Mutations in a minibinder against an SseB N-terminal domain protein

A loop proline, with hydrophobic residues and several glutamates around it, marks the binding site on the target, an SseB protein N-terminal domain-containing protein from Hyphomicrobiales. All structures and binding effects described here are computed, not measured.

Target sequence: MFEPENSLEALMQAAGRDPAIVPRFYRALLDAEIYVLTPEAPVEPGTQRSLDHREAINVATVGFQGLTWLPAFTSRKRISDYVKEPEVCLGASARNLFAMLPNANFWLNPLSECQKPMPASEIALLMQGTIFEKLQSAGGGT

Starting binder, 94 residues: SPKKVDFKEAIEIVKEFVKENLGNKKLLKKAERYKEFASRGRLQFLLQDVLESLPKEKREEVFKKIESKLRKRFAKAKDIDILDEFWERFKLMQ

The predicted pose of the binder on its target:
């Protein structure tokens, strides 16, 4: 059972049940801290790293359906759910991660009960602020 | 045989398999980085990287060969069950 750890996760779960909540989820996501994995880092597993503008980062990726995805997590618990133990992560606002890793496909909480694949095209619309126009257009077809 | 997986040794076993059977220098460098601060999770990341370097039709065969070597070394380790968890998760991503 998925039990939200924070307000972002509560909105994410609610958005999965009710499309009307999706705009609130997207707004919350941009300002929320999320985590990506950096398991090649020369530090002990469980360390949380900070952004460093001059440091190249090696984030974990996974292949799915012919695309490369960055696993991203809405809490440190979701990392433990995925890896089955603490792992080295980089935490930052989603806005900062999306800006730092443009054109990447993010997969929020992969393989969990409350997961969300976010293709790079969707992220671009979110970062430009135009995703709400697209949601209004698509909503006519439900 | 040990009652717990030694993850540094497990990663070394996978690295030697890659060296002897695949010859992928990029994977060997990754294995060295994972081995430096070895863990249950880093073994899983290495296994994922190895299998993703292969054509889809070869992945199960190669995994089973690596699995056999690890289970032989860690036959008495209960936490070797991580290999089953890994494989089920990896199959979901195929």
């Amino acid at each position: 059972m998925f039990e939200p750890e924070n307000s972002l996760e509560a909105l994410m779960q609610a958005a999965g049940r009710d499309p009307a909540i999706v705009p609130r989820f997207y707004r919350a996501l941009l300002d929320a801290e999320i985590y990506v994995l950096t398991p090649e880092a020369p530090v002990e597993p469980g360390t949380q790293r900070s952004l460093d503008h001059r440091e190249a980062i090696n984030v974990a990726t996974v292949g799915f359906q012919g695309l490369t995805w960055l696993p991203a997590f809405t809490s440190r618990k979701r990392i433990s759910d995925y890896v089955k133990e603490p792992e080295v992560c980089l935490g930052a606002s989603a806005r900062n991660l999306f800006a730092m890793l443009p054109n990447a496909n993010f997969w929020l909480n992969p393989l969990s009960e409350c997961q969300k694949p976010m293709p790079a095209s969707e992220i671009a619309l979110l970062m430009q602020g135009t995703i709400f126009e697209k949601l209004q257009s698509a909503g006519g077809g439900t | 045989s040990p009652k717990k997986v030694d993850f540094k040794e497990a990663i070394e076993i996978v690295k030697e398999f890659v060296k002897e059977n695949l010859g992928n220098k990029k994977l060997l460098k990754k294995a060295e980085r994972y081995k430096e601060f070895a863990s249950r999770g880093r073994l899983q990341f290495l296994l994922q990287d190895v299998l993703e370097s292969l054509p889809k039709e070869k992945r199960e065969e190669v995994f089973k060969k690596i699995e056999s070597k690890l289970r032989k070394r860690f036959a008495k380790a209960k936490d070797i069950d991580i290999l089953d968890e890994f494989w089920e998760r990896f199959k979901l991503m195929q």

That proline, target P39, touches binder Y34, R42 and F45. From helix 3, binder F45 also rests against target L37, A60, V83 and E87, while R42 pairs with target E87. In the preceding loop, binder F37 lies along target P42, V43 and E44. Binder R33 in helix 2 pairs with target E40, and binder R89 and M93 in helix 5 cover target Y82 and L111.

Each round mutates the working design, the best so far, and is compared with it. Mutations always refer to the binder.

Round 1. F37R, R42N and M93L give much lower predicted affinity and are discarded. The variant cannot be placed reliably, so its contacts are unknown. Asparagine lacks the charge and reach with which R42 engages target E87 and the backbone of P39, A41 and V43, a plausible cost, though the other mutations may contribute.

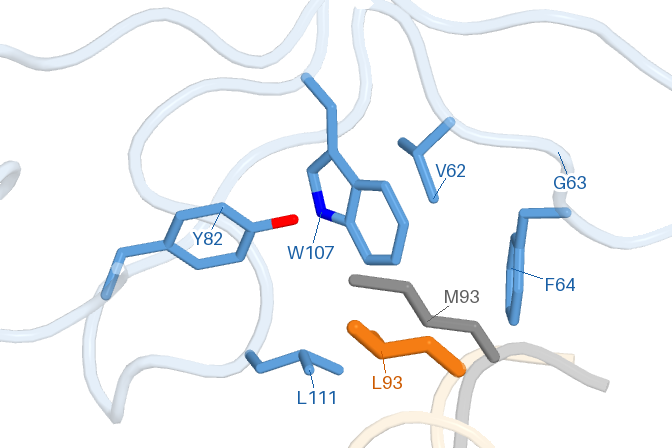
M93L overlaid on the earlier pose, with the old side chain gray, the new one orange and target residues including V62, Y82 and L111 blue. Throughout, dashed lines are the polar contacts of just the one model drawn; the description keeps to bonds found in a majority of the models.

Round 2. With F37Y and F45N, predicted affinity is much lower, and the starting design stays. No dependable binding mode emerges. A small polar asparagine probably cannot cover target L37, P39, A60 and V83 as the phenylalanine ring does.

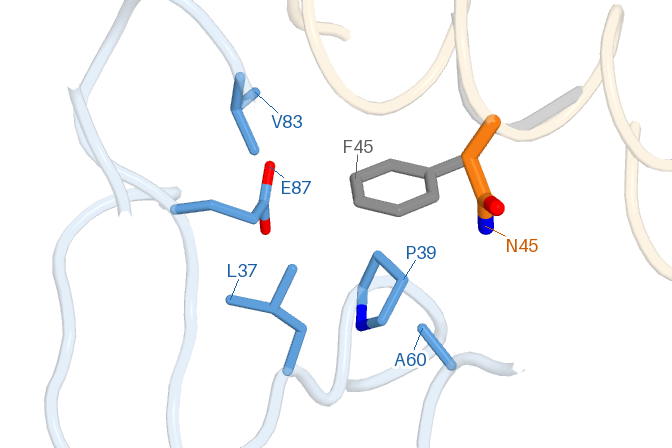
F45N overlaid on the earlier pose, near target L37, P39, A60, V83 and E87.

Round 3. E36Q and R40L make predicted affinity much higher, and both enter the working design. Binder Q36 grazes target P42, as the glutamate did. Binder L40 keeps the backbone hydrogen bond to target E85 but loses the arginine's packing there. These contacts do not explain the gain, although removing a negative charge near an acidic surface may help.

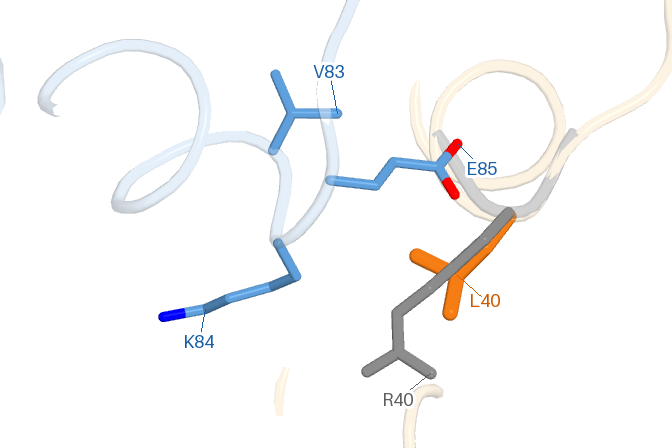
R40L beside target V83, K84 and E85.

Round 4. Q36W, F37V and E85R lower predicted affinity and are dropped. The tryptophan settles against target P42, while the valine touches target E44 and P45 but gives up the ring's contacts with P42 and V43. Binder position 85 loses its faint contact with target K84. The new packing may not repay these losses.

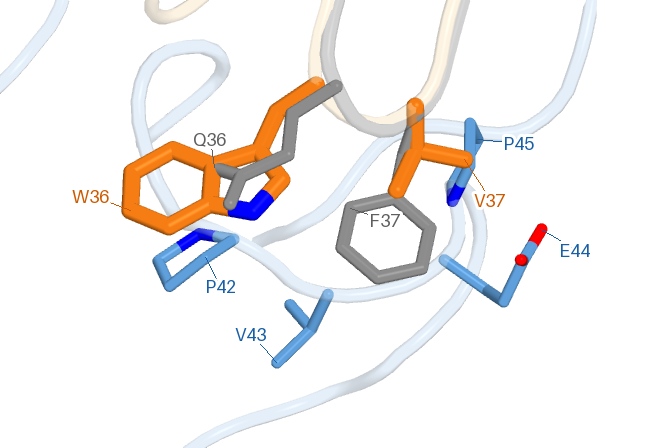
F37V and Q36W along target P42, V43, E44 and P45.

Round 5. For Y34F, F37K and E85S, predicted affinity is much lower, so none is kept. Binder F34 still meets target P39 and E40, and K37 gains a salt bridge to target E44 while leaving P42. Binder R33 stops packing against target E40, and S85 has no lasting contact. An added charge pair is evidently not enough in this combination.

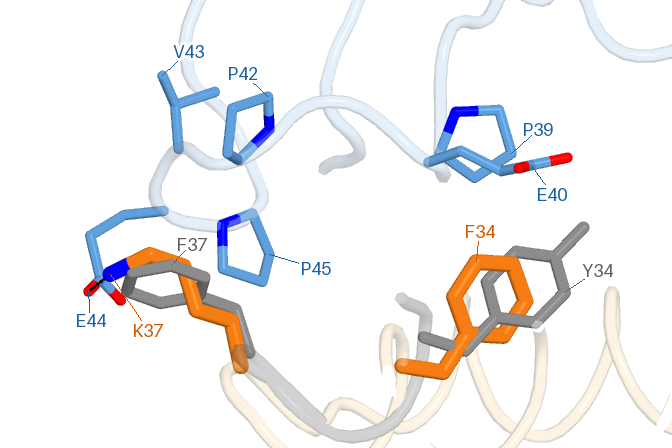
F37K and Y34F with target P39, E40 and P42 through P45.

Round 6. K30I, E85L and L92D yield much lower predicted affinity and are rejected. The binder's placement becomes uncertain. Isoleucine cannot reproduce the salt bridge from K30 to target E40, and aspartate puts a charge where leucine brushed target F64. Either could be costly.

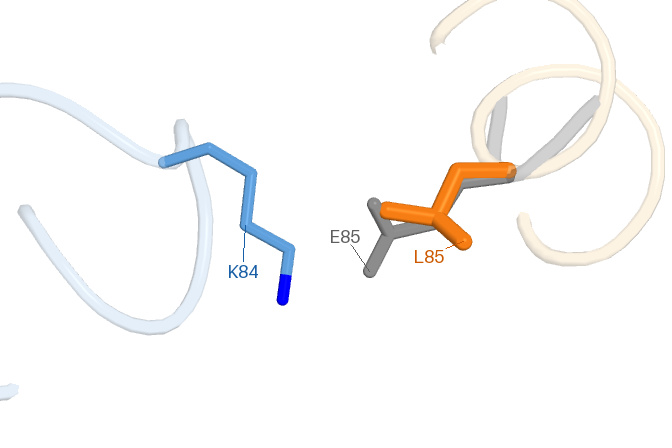
Binder mutation E85L overlaid on the earlier pose, near target K84.

Round 7. After S39R and R89E, predicted affinity is lower, and the working design stands. Both form salt bridges, R39 with target E85 and E89 with target K84. However, position 89 loses its hydrogen bond to the target Y82 backbone and its packing against Y82 and L111, and binder L40 and R42 also lose hydrogen bonds. These losses appear to outweigh the new pairs.

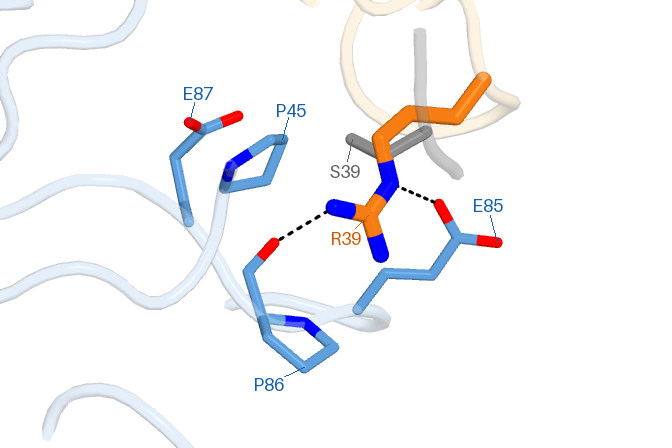
S39R with target P45, E85, P86 and E87.

Round 8. F37Q, L40R and Q48N bring higher predicted affinity and are carried forward. Binder Q37 retains target V43 and E44 but not P42, and N48 keeps the hydrogen bond to the target T61 backbone while leaving V62. Binder R40 and R42 gain packing against target E85 and E87, respectively. Binder positions 39, 40 and 44 lose hydrogen bonds, so the contacts offer no clear explanation.

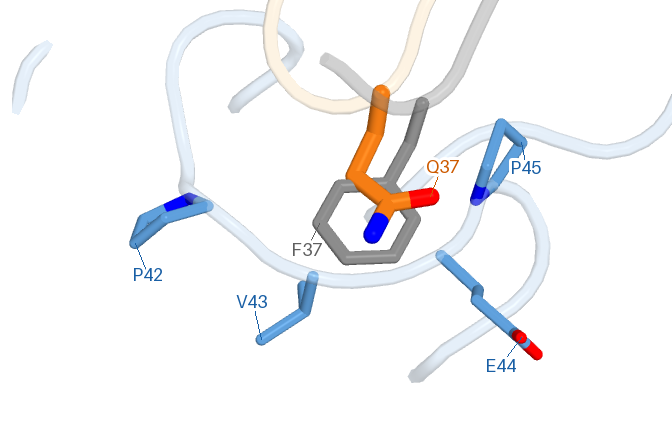
F37Q beside target P42, V43, E44 and P45.

Round 9. K30R and Q37L leave predicted affinity much lower and are set aside. Binder R30 keeps the salt bridge to target E40 and adds packing, while L37 adds target P42 to its neighbors. A repulsive approach between binder D49 and target E40 also disappears. These changes look favorable and do not account for the result.

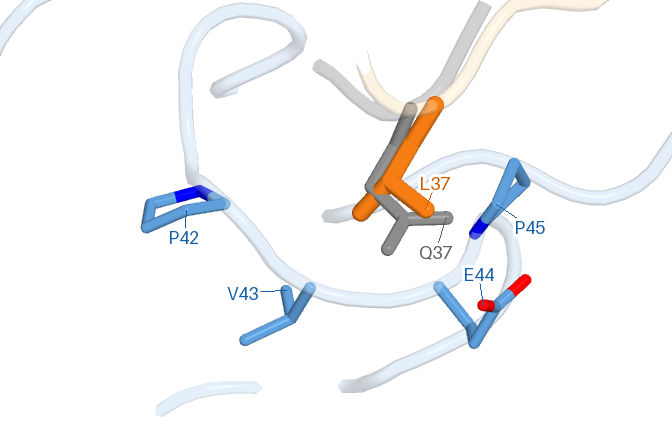
Q37L against target P42, V43, E44 and P45.

Round 10. With Q37F and G41A, predicted affinity is higher, and both are adopted. The restored ring spans target P42 through P45. Alanine keeps glycine's backbone hydrogen bond to target E85, adds packing there and may steady helix 3. Together these gains seem to offset the contacts that binder R42 loses with target V43, P45 and E87, although its salt bridge remains.

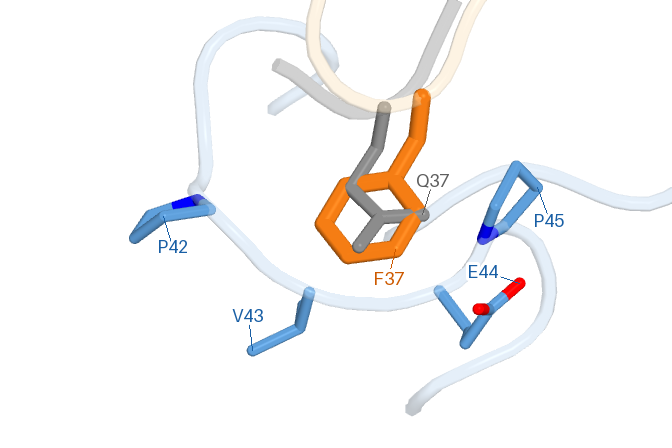
Q37F along target P42, V43, E44 and P45.

Round 11. F37M, R42M and K56Q produce much lower predicted affinity and are not retained. The model finds no trustworthy arrangement. Methionine preserves much of arginine's length, but cannot supply its salt bridge to target E87 or its hydrogen bond to the P39 backbone. Losing the ring at binder position 37 may matter too.

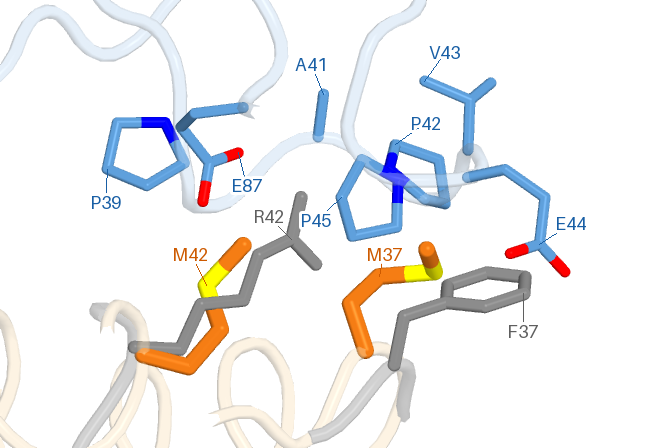
F37M and R42M overlaid on the earlier pose, near target P39, A41 through P45, and E87.

Round 12. For A41R, N48E and R89L, predicted affinity is much lower, leaving the working design unchanged. The new contacts cannot be assigned reliably. Arginine may crowd the space that alanine occupies by target E85, glutamate adds negative charge near an acidic site, and leucine cannot donate R89's hydrogen bond to target Y82.

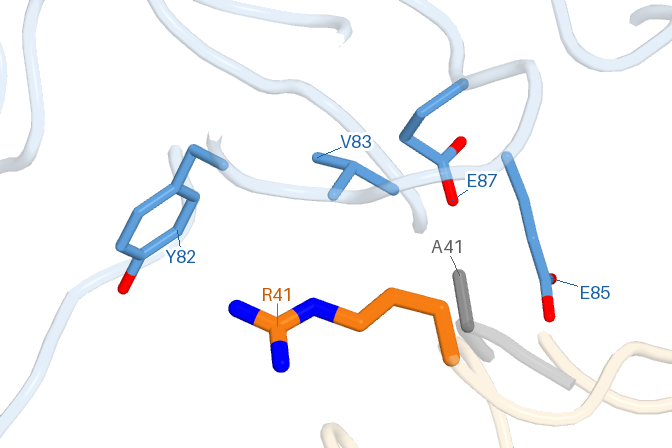
A41R among target Y82, V83, E85 and E87.

Round 13. K30I, R33K and R42N result in much lower predicted affinity and are discarded. No convincing complex is obtained. Although binder position 33 stays positive, the other two mutations remove charged partners of target E40 and E87, which probably weakens the match to this surface.

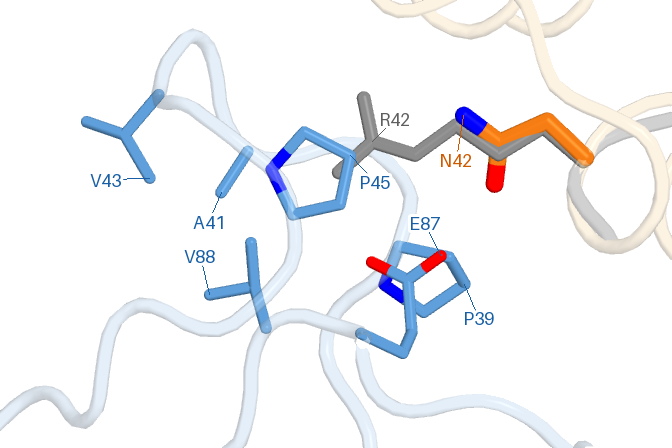
R42N overlaid on the earlier pose, near target P39, A41, V43 and E87.

Round 14. F45H and K56L make predicted affinity much lower, and neither is kept. Histidine hydrogen-bonds to target E87 and still touches P39, but no longer reaches L37 or A60. Binder R42 loses its salt bridge to target E87 while gaining hydrogen bonds to the target backbone. Since binder K56 only skimmed target G66, reduced hydrophobic coverage at position 45 is the likelier cause.

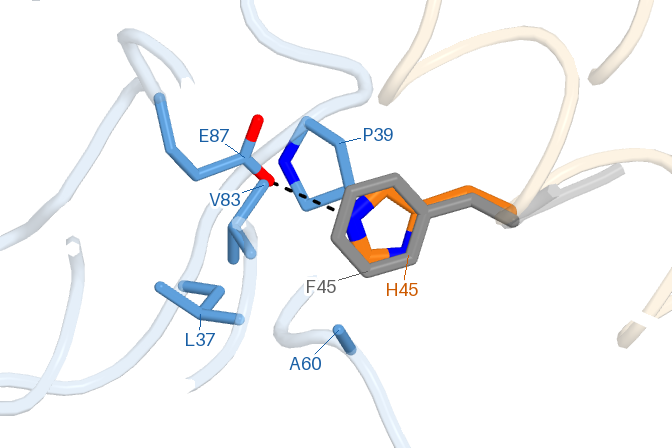
F45H with target L37, P39, A60, V83 and E87.

Round 15. F37R, R42K and F45W give higher predicted affinity and join the working design. Tryptophan covers target L37, P39 and A60, extends to V62 and Y82, and hydrogen-bonds to E87. It thus offers histidine's polar contact with a larger hydrophobic face. Binder R37 gains a salt bridge to target E44 and a hydrogen bond to the V43 backbone, while binder K42 retains only packing against target P39. Tryptophan and arginine may take over polar roles that R42 has played, but no mutation is isolated.

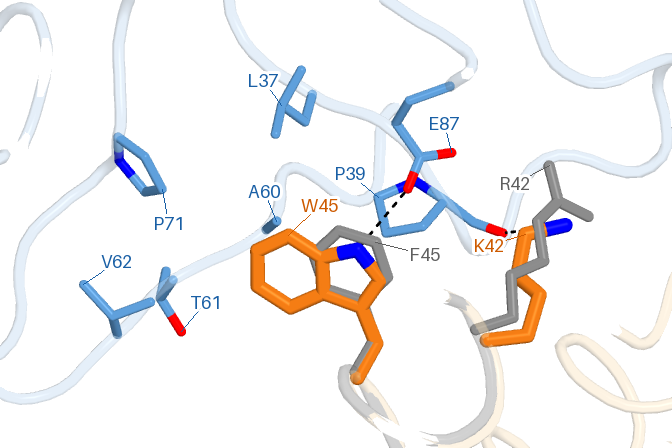
F45W and R42K among target residues including L37, P39, A60, V62 and E87.

Round 16. With Y34F, R37K and A41L, predicted affinity is much lower, and all are dropped. The binding geometry is unresolved. Leucine may be too bulky beside target E85. Y34F and a lysine at binder position 37 also appear together in round 5, so either could contribute.

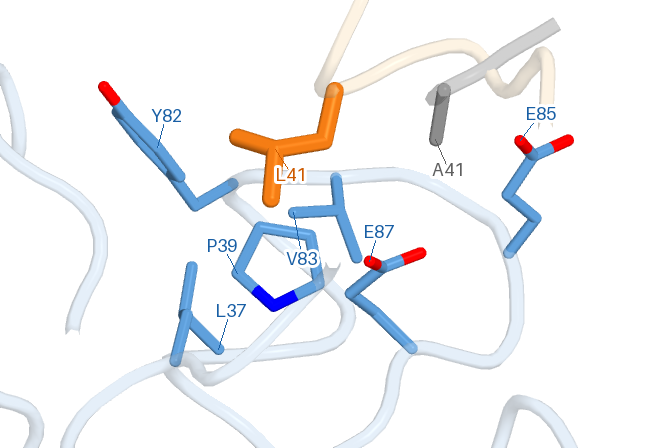
A41L near target L37, P39, Y82, V83, E85 and E87.

Round 17. R37L, K42M and E52L lead to much lower predicted affinity and are rejected. The variant has no well-defined position on the target. Leucine cannot make R37's polar contacts with target V43 and E44, and removing two positive charges likely suits this acidic loop poorly.

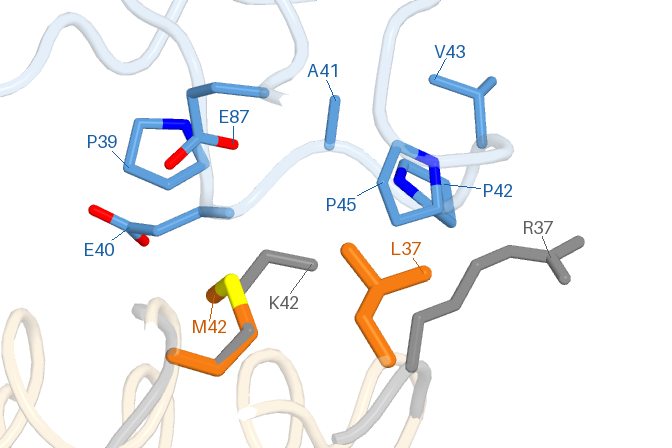
R37L and K42M overlaid on the earlier pose, near target P39 through V43, P45 and E87.

Round 18. After K42N and Q94R, predicted affinity is much lower, and the working design stays. Placement is again unreliable. Binder Q94 had only glancing contacts with target G63 and Q65, so suspicion falls on replacing the long, positive lysine against target P39, though the terminal arginine cannot be excluded.

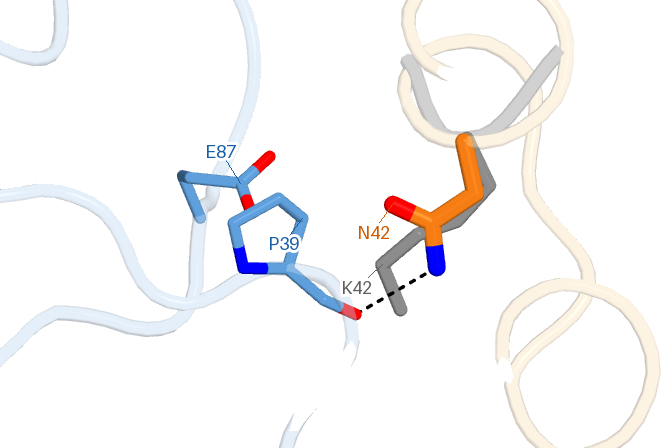
K42N beside target P39 and E87.

The best design comes from round 15 and differs from the start by E36Q, F37R, G41A, R42K, F45W and Q48N. Its predicted affinity is much higher than the starting binder's, and its interface is modelled with confidence.

Final sequence: SPKKVDFKEAIEIVKEFVKENLGNKKLLKKAERYKQRASRAKLQWLLNDVLESLPKEKREEVFKKIESKLRKRFAKAKDIDILDEFWERFKLMQ

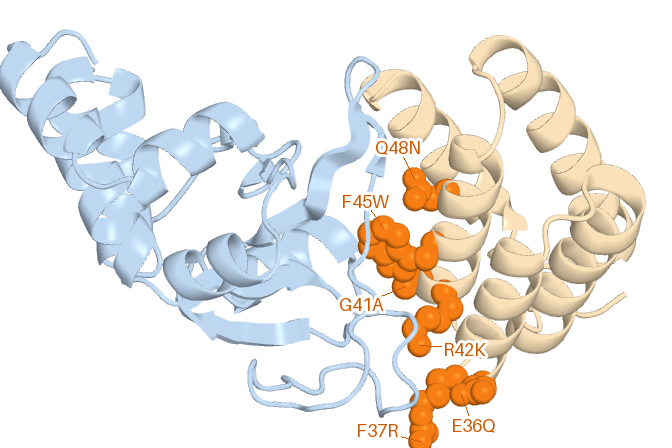
The final complex, with the target pale blue, the binder pale orange and side chains that differ from the start as orange spheres.

The predictions favor a large aromatic side chain at binder position 45, covering target L37, P39 and A60, with tryptophan also reaching V62 and Y82. Around it they favor long, positive side chains: binder K30 and R33 facing target E40, and arginine or lysine at position 42 against target P39. Binder position 37 depends on context, since glutamine, phenylalanine and arginine each appear in an improvement. Binder Y34 against target P39, a small residue at position 41 beside target E85, an amide at position 48 for the target T61 backbone, and binder R89 and M93 over target L111 complete the interface.

The predictions disfavor variants with asparagine or methionine at binder position 42, smaller polar residues at 45, bulky residues at 41, or replacements for K30, Y34 or R89. Because every round combines mutations, each of these preferences remains an inference.